Scientist: The target is an ABM domain-containing protein from Actinomycetes: MAFGFVAFHYPAPEHVEEFVGQCHQVAEAARSQPGFLSVGVWVTPDGEAVVTTGAYESEETFRAAAEVARELGATPEGLSDLEVRPRQVHFLRSR

The starting design is a 75-residue minibinder: SFEGLLRELAEVARELLRKVEEVKRRGSITEEDRREIDRLAAEIFSLYLAASRQGEIPEDVRRLAKEAFMAGKKA

Computed backbone of the complex, before any changes:
């Protein structure tokens, strides 16, 4: 059963393009991970939110990758000064 | 091997740091530079994950990998 996430980020308007760029760098790193299935970076039509999606073969492979990401500083915390509202994250299972 | 993974991780991390310094000295970054930096960063992530499954990564190697990964991300 695949495991996924969708995350809504709300960077300040002047930082949207910079934040998108950072999301693509993280996405590129993710593509080589064991159990990686997909990743996407989106901006809502009104420009208010940057949305990231991801999917992995299992919850275990996601958690392993997430732990390494945290240890390497790849989490948004190192770049969260661009965000002006709390992010919203939803975890997903495939059907 | 674990020791082999650690050596390779450190080597790739140093290579990424050297590449980032080259880009900074030149004052410009090309599409090819960005692809190379991203490739090296992805390799660090993969080696770090593989090593972490086999043992505890020494503190000096963890710091080097993090420094390189973050430098590539900020380039």
């Amino acid at each position: 059963m695949a495991f996924g996430f969708v995350a809504f980020h709300y960077p300040a308007p002047e930082h949207v393009e910079e934040f998108v760029g950072q999301c693509h760098q993280v996405a590129e790193a993710a593509r080589s991970q064991p159990g990686f299935l997909s990743v996407g970076v989106w901006v809502t039509p009104d420009g208010e939110a940057v949305v990231t999606t991801g999917a992995y073969e299992s919850e275990e492979t996601f958690r392993a990758a997430a732990e390494v990401a945290r240890e390497l500083g790849a989490t948004p915390e190192g770049l969260s000064d661009l965000e002006v509202r709390p992010r919203q994250v939803h975890f997903l299972r495939s059907r | 091997s674990f020791e082999g993974l650690l050596r390779e991780l450190a080597e790739v991390a140093r290579e990424l740091l050297r590449k980032v310094e080259e880009v900074k000295r030149r004052g410009s970054i090309t599409e090819e530079d960005r692809r190379e930096i991203d490739r090296l960063a992805a390799e660090i992530f993969s080696l770090y994950l593989a090593a972490s499954r086999q043992g505890e990564i020494p503190e000096d190697v963890r710091r080097l990998a993090k420094e390189a990964f973050m430098a590539g991300k900020k380039a």

Where do they meet?

Colleague: The binder's second and third helices lie against two largely helical stretches of the target, around Gln25 to Pro34 and Ala64 to Ala74. Nothing here is measured; structures and effects on binding are all computed.

Scientist: The first substitution in the binder is lysine 73 to leucine, in helix 3, where the lysine rests against target Gln25. Does this design hold on more tightly?

Colleague: It is predicted to, and it becomes the parent, the best design so far and the basis for the next. Leu73 contacts target Gln22 and Gln25, with a backbone hydrogen bond to the latter, while binder Met70 gains target Leu72. Leucine probably packs better here than a flexible, charged side chain.

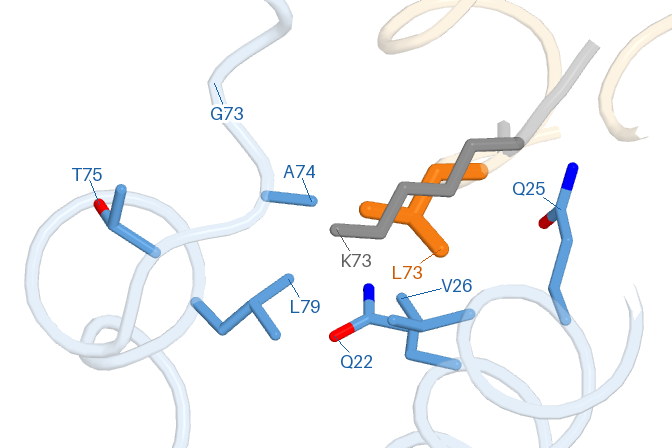
Lysine 73 to leucine near target Gln22 and Gln25, with the old side chain gray, the new one orange and target residues blue. Each close-up shows one of several predicted models, with close polar atoms joined by dashes; a bond that most other predictions lack is treated as absent in the text.

Scientist: In helix 2, Phe45 touches target Ala29, Gln33, Ala65, Val68, Ala69 and Leu72. Would phenylalanine 45 to isoleucine be worth keeping?

Colleague: No, predicted binding declines sharply. Isoleucine reaches only target Ala29 and Gln33, and binder Ser46 loses its hydrogen bond to that glutamine. The shorter, branched side chain apparently cannot bridge the two target stretches.

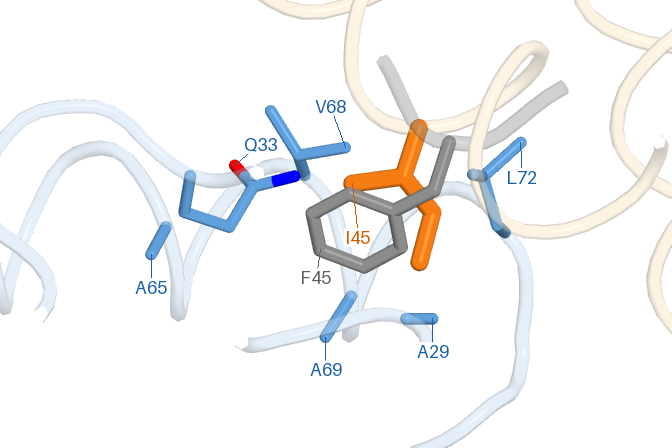
Phenylalanine 45 to isoleucine, with target Ala29, Gln33, Val68 and Leu72.

Scientist: Arg34, in helix 2, only grazes target Gln25. Is arginine 34 to tryptophan an improvement?

Colleague: No, a predicted regression. Tryptophan finds no stable contact, although binder Leu73 gains target Val26. The contacts don't explain the decline.

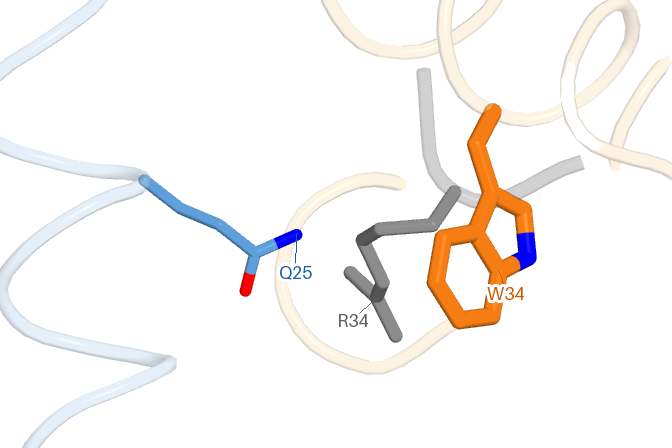
Arginine 34 to tryptophan, with target Gln25.

Scientist: Back at the ring lying between target Ala29 and Val68, what does phenylalanine 45 to glutamine do?

Colleague: Modelled binding weakens. Glutamine keeps target Ala29, Gln33 and Leu72 but loses Ala65, Val68 and Ala69. A polar amide is probably a poor replacement on this mostly nonpolar patch.

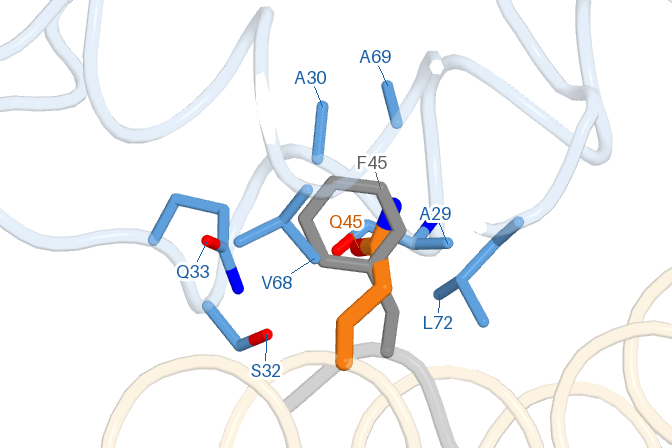
Phenylalanine 45 to glutamine, with target Ala29, Gln33 and Leu72.

Scientist: The binder's own Ala65, in helix 3, just brushes target Leu72. Does alanine 65 to glutamate tighten the grip?

Colleague: Seemingly not; the predicted grip loosens greatly. No reliable bound arrangement emerges, so the new contacts are unknown. There may be too little room for a larger, charged residue.

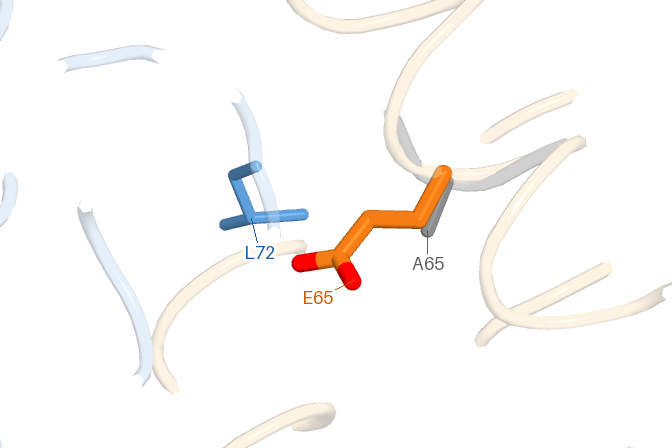
Alanine 65 to glutamate, overlaid on the parent's pose, with target Leu72.

Scientist: Leu49, in helix 2, meets target Gln33, Pro34, Ala64 and Val68. Is leucine 49 to tyrosine worth adopting?

Colleague: Yes, computed binding improves, making this the parent. Tyrosine keeps target Pro34, Ala64 and Val68 and trades Gln33 for Ala65, while binder Phe69 gains target Ala29. A flat ring plausibly sits well against the proline.

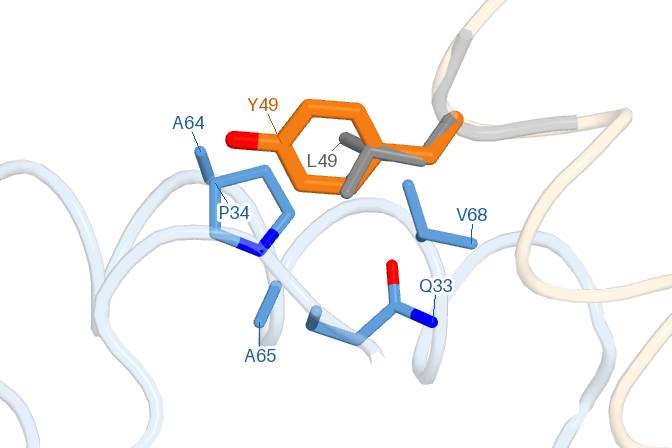
Leucine 49 to tyrosine, with target Pro34, Ala64, Ala65 and Val68.

Scientist: In this parent, Phe45 touches target Ala29, Gln33, Val68, Ala69 and Leu72. Is phenylalanine 45 to isoleucine an improvement here?

Colleague: No, again a large predicted regression. Isoleucine holds only target Ala29 and Gln33, and neighboring binder residues lose contacts too. Being hydrophobic seems insufficient without the ring's reach.

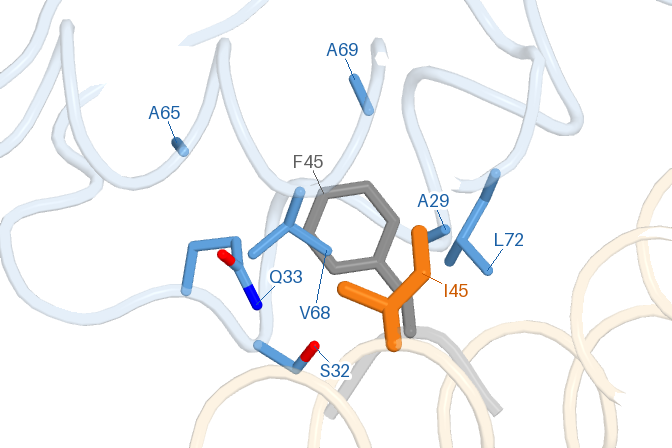
Phenylalanine 45 to isoleucine, with target Ala29, Gln33, Ala69 and Leu72.

Scientist: Ala42, in helix 2, sits against target Ala29. What follows from alanine 42 to methionine?

Colleague: Much weaker predicted binding. Methionine adds target Glu28 and Ser32, but binder Ser46, Tyr49 and Leu73 lose their contacts with target Gln33, Ala65 and Gln22, respectively. The extra bulk may wedge the surfaces apart.

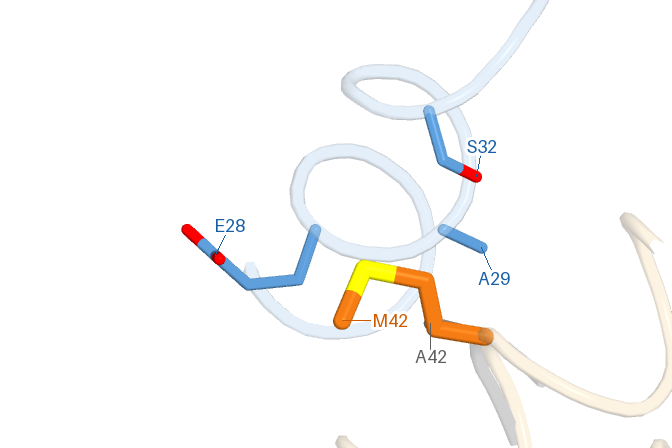
Alanine 42 to methionine, with target Glu28, Ala29 and Ser32.

Scientist: A turn earlier, Asp38 hardly reaches target Gln25. Does aspartate 38 to arginine give a tighter hold?

Colleague: Seemingly yes, by the prediction, and this becomes the parent. Arginine lies against target His24 and Gln25. Binder Ala42 gains target Glu28 and binder Lys66 gains target Gly73, though binder Ser46 loses its hydrogen bond and Tyr49 some packing. Longer reach may help, as may a positive charge near target Glu28, although no salt bridge appears.

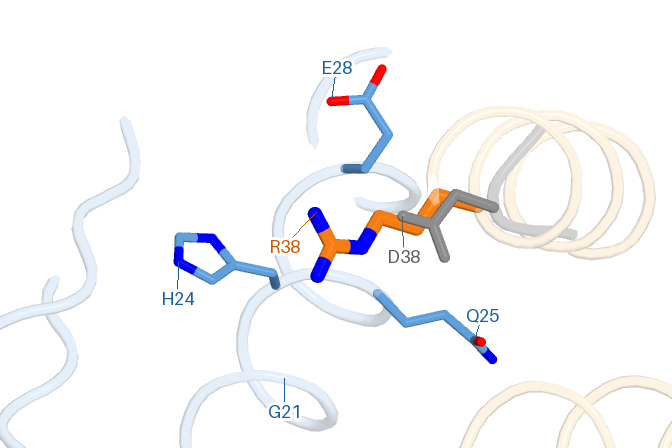
Aspartate 38 to arginine, with target His24, Gln25 and Glu28.

Scientist: Met70, in helix 3, touches target Gly73 and Gly78. Would methionine 70 to leucine be worth keeping?

Colleague: Not especially; predicted binding barely changes, so the parent stays. Leucine retains only target Gly73, suggesting that reaching Gly78 adds little.

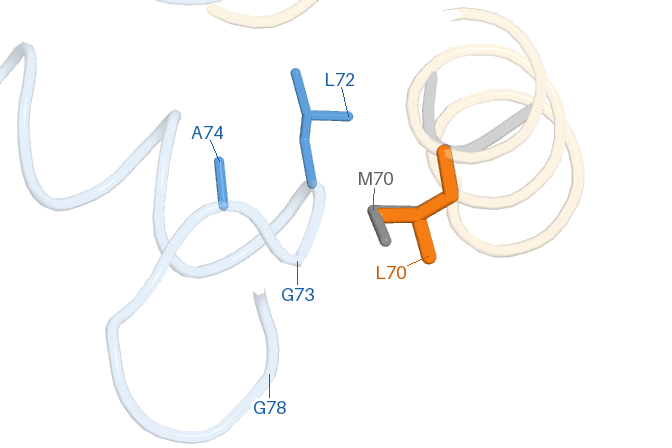
Methionine 70 to leucine, with target Gly73 and Gly78.

Scientist: Its neighbor Phe69 contacts target Val26 and Leu72, with a backbone hydrogen bond to Gln25. Does phenylalanine 69 to threonine improve matters?

Colleague: Modelled binding is neither better nor worse. Threonine loses target Val26 but keeps Leu72 and the hydrogen bond. Binder Phe45 and Leu73 gain backbone hydrogen bonds to target Gln33 and Gln22, which may compensate.

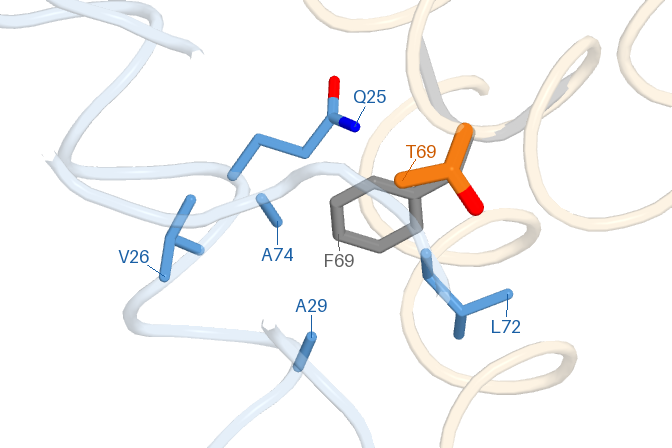
Phenylalanine 69 to threonine, with target Gln25, Val26 and Leu72.

Scientist: Tyr48, in helix 2, lies across target Val68, Glu71 and Leu72 and hydrogen-bonds to the glutamate. What is the consequence of tyrosine 48 to glycine?

Colleague: Binding is expected to become far weaker. Glycine makes no lasting contact with the target. Losing both ring and hydroxyl is the likely cause, and glycine may also destabilize the helix.

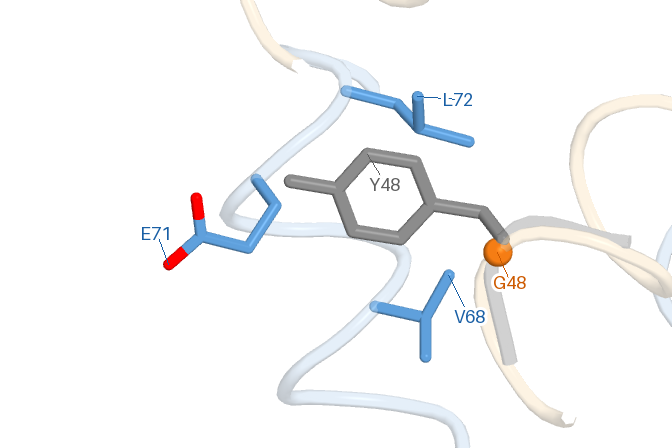
Tyrosine 48 to glycine, with target Val68, Glu71 and Leu72.

Scientist: Tyr49 now rests on target Pro34 and Val68. Does tyrosine 49 to histidine grip more tightly?

Colleague: Seemingly not; the computed grip stays similar. Histidine keeps both contacts, adds target Ala64 and hydrogen-bonds to target Gln33, as does binder Ser46. One flat ring can apparently stand in for another.

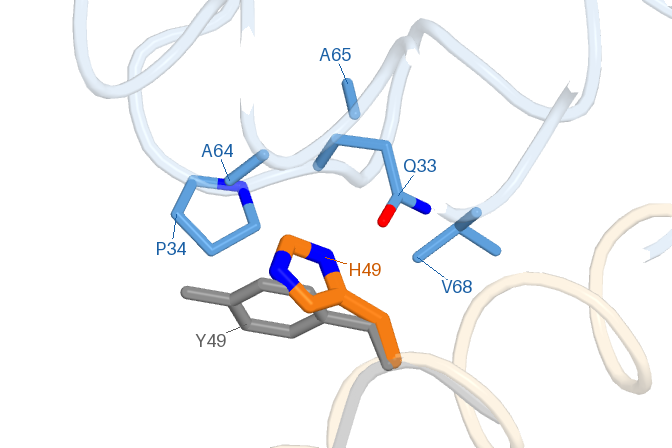
Tyrosine 49 to histidine, with target Gln33, Pro34, Ala64 and Val68.

Scientist: Lys66, in helix 3, leans on target Leu72 and Gly73. Is lysine 66 to tyrosine worth adopting?

Colleague: Not particularly; predicted binding hardly moves. Tyrosine touches the same residues, so its ring seems to offer nothing extra.

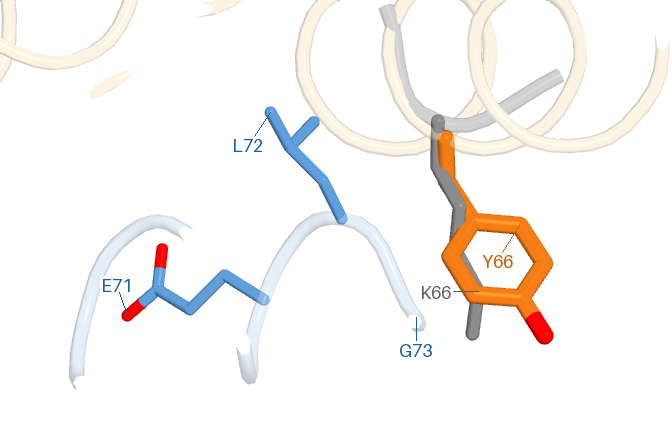
Lysine 66 to tyrosine, with target Leu72 and Gly73.

Scientist: Starting from those same contacts, is lysine 66 to arginine an improvement?

Colleague: No, modelled binding is about level. Arginine keeps target Leu72 and loses Gly73. This position appears to tolerate different long side chains.

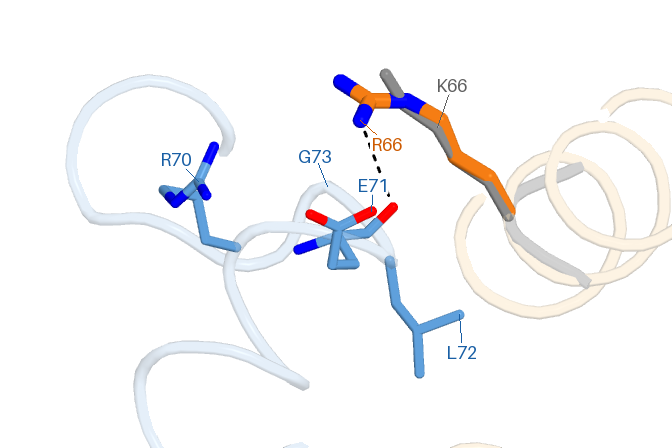
Lysine 66 to arginine, with target Leu72 and Gly73.

Scientist: Returning to the ring on target Pro34 and Val68, what does tyrosine 49 to lysine do?

Colleague: Predicted binding weakens. Lysine keeps both contacts and hydrogen-bonds to target Gln33, so the contacts alone don't explain it. Since leucine also trails tyrosine while histidine matches it, ring shape may be what matters.

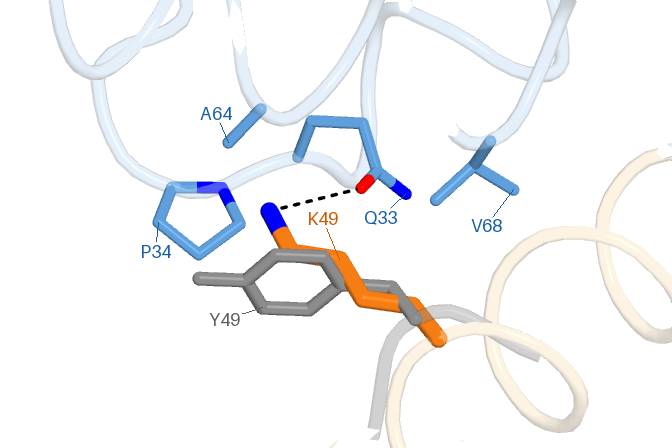
Tyrosine 49 to lysine, with target Gln33, Pro34 and Val68.

Scientist: Where binder Ala65 skims target Leu72, does alanine 65 to isoleucine strengthen the hold?

Colleague: Seemingly not; the modelled hold loosens. Isoleucine presses against target Leu72, but binder Tyr48 loses both that leucine and its hydrogen bond to target Glu71. Together with the glutamate result, this suggests that bulk here crowds the interface.

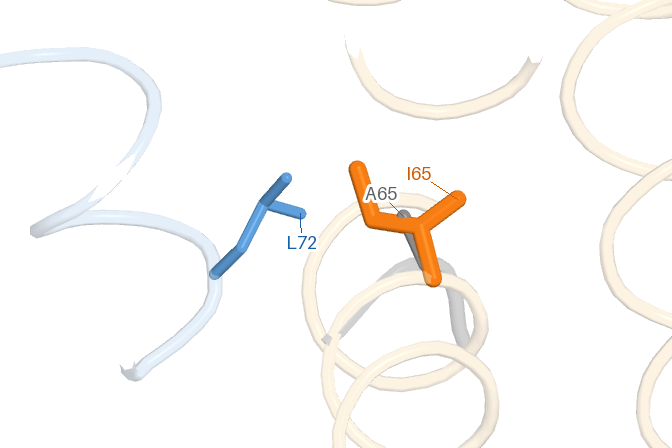
Alanine 65 to isoleucine, with target Leu72.

Scientist: Which design comes out best overall?

Colleague: The one combining lysine 73 to leucine, leucine 49 to tyrosine and aspartate 38 to arginine. It is predicted to bind far better than the start, with a confidently modelled interface. Its sequence is: SFEGLLRELAEVARELLRKVEEVKRRGSITEEDRREIRRLAAEIFSLYYAASRQGEIPEDVRRLAKEAFMAGLKA

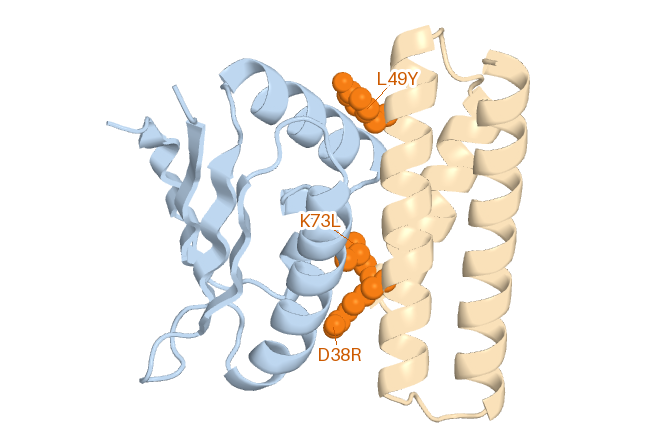
The final complex, with the target pale blue, the binder pale orange, and the substituted Arg38, Tyr49 and Leu73 side chains as orange spheres.

Scientist: So what does this target want from a binder?

Colleague: The predictions favor an aromatic center on binder helix 2: Phe45 spanning target Ala29 to Leu72, Tyr48 covering target Val68 and Leu72 while bonding to Glu71, and tyrosine or histidine at 49 against target Pro34. Around target Gln25, they favor arginine at binder position 38 and leucine at 73. Binder positions 66, 69 and 70 accept the substitutions tried without clear gain.

They also favor keeping binder Ala42 and Ala65 small, since larger residues can add local contacts while costing others. The changes to avoid in the binder are removing the rings at 45 or 48, lysine at 49 and tryptophan at 34.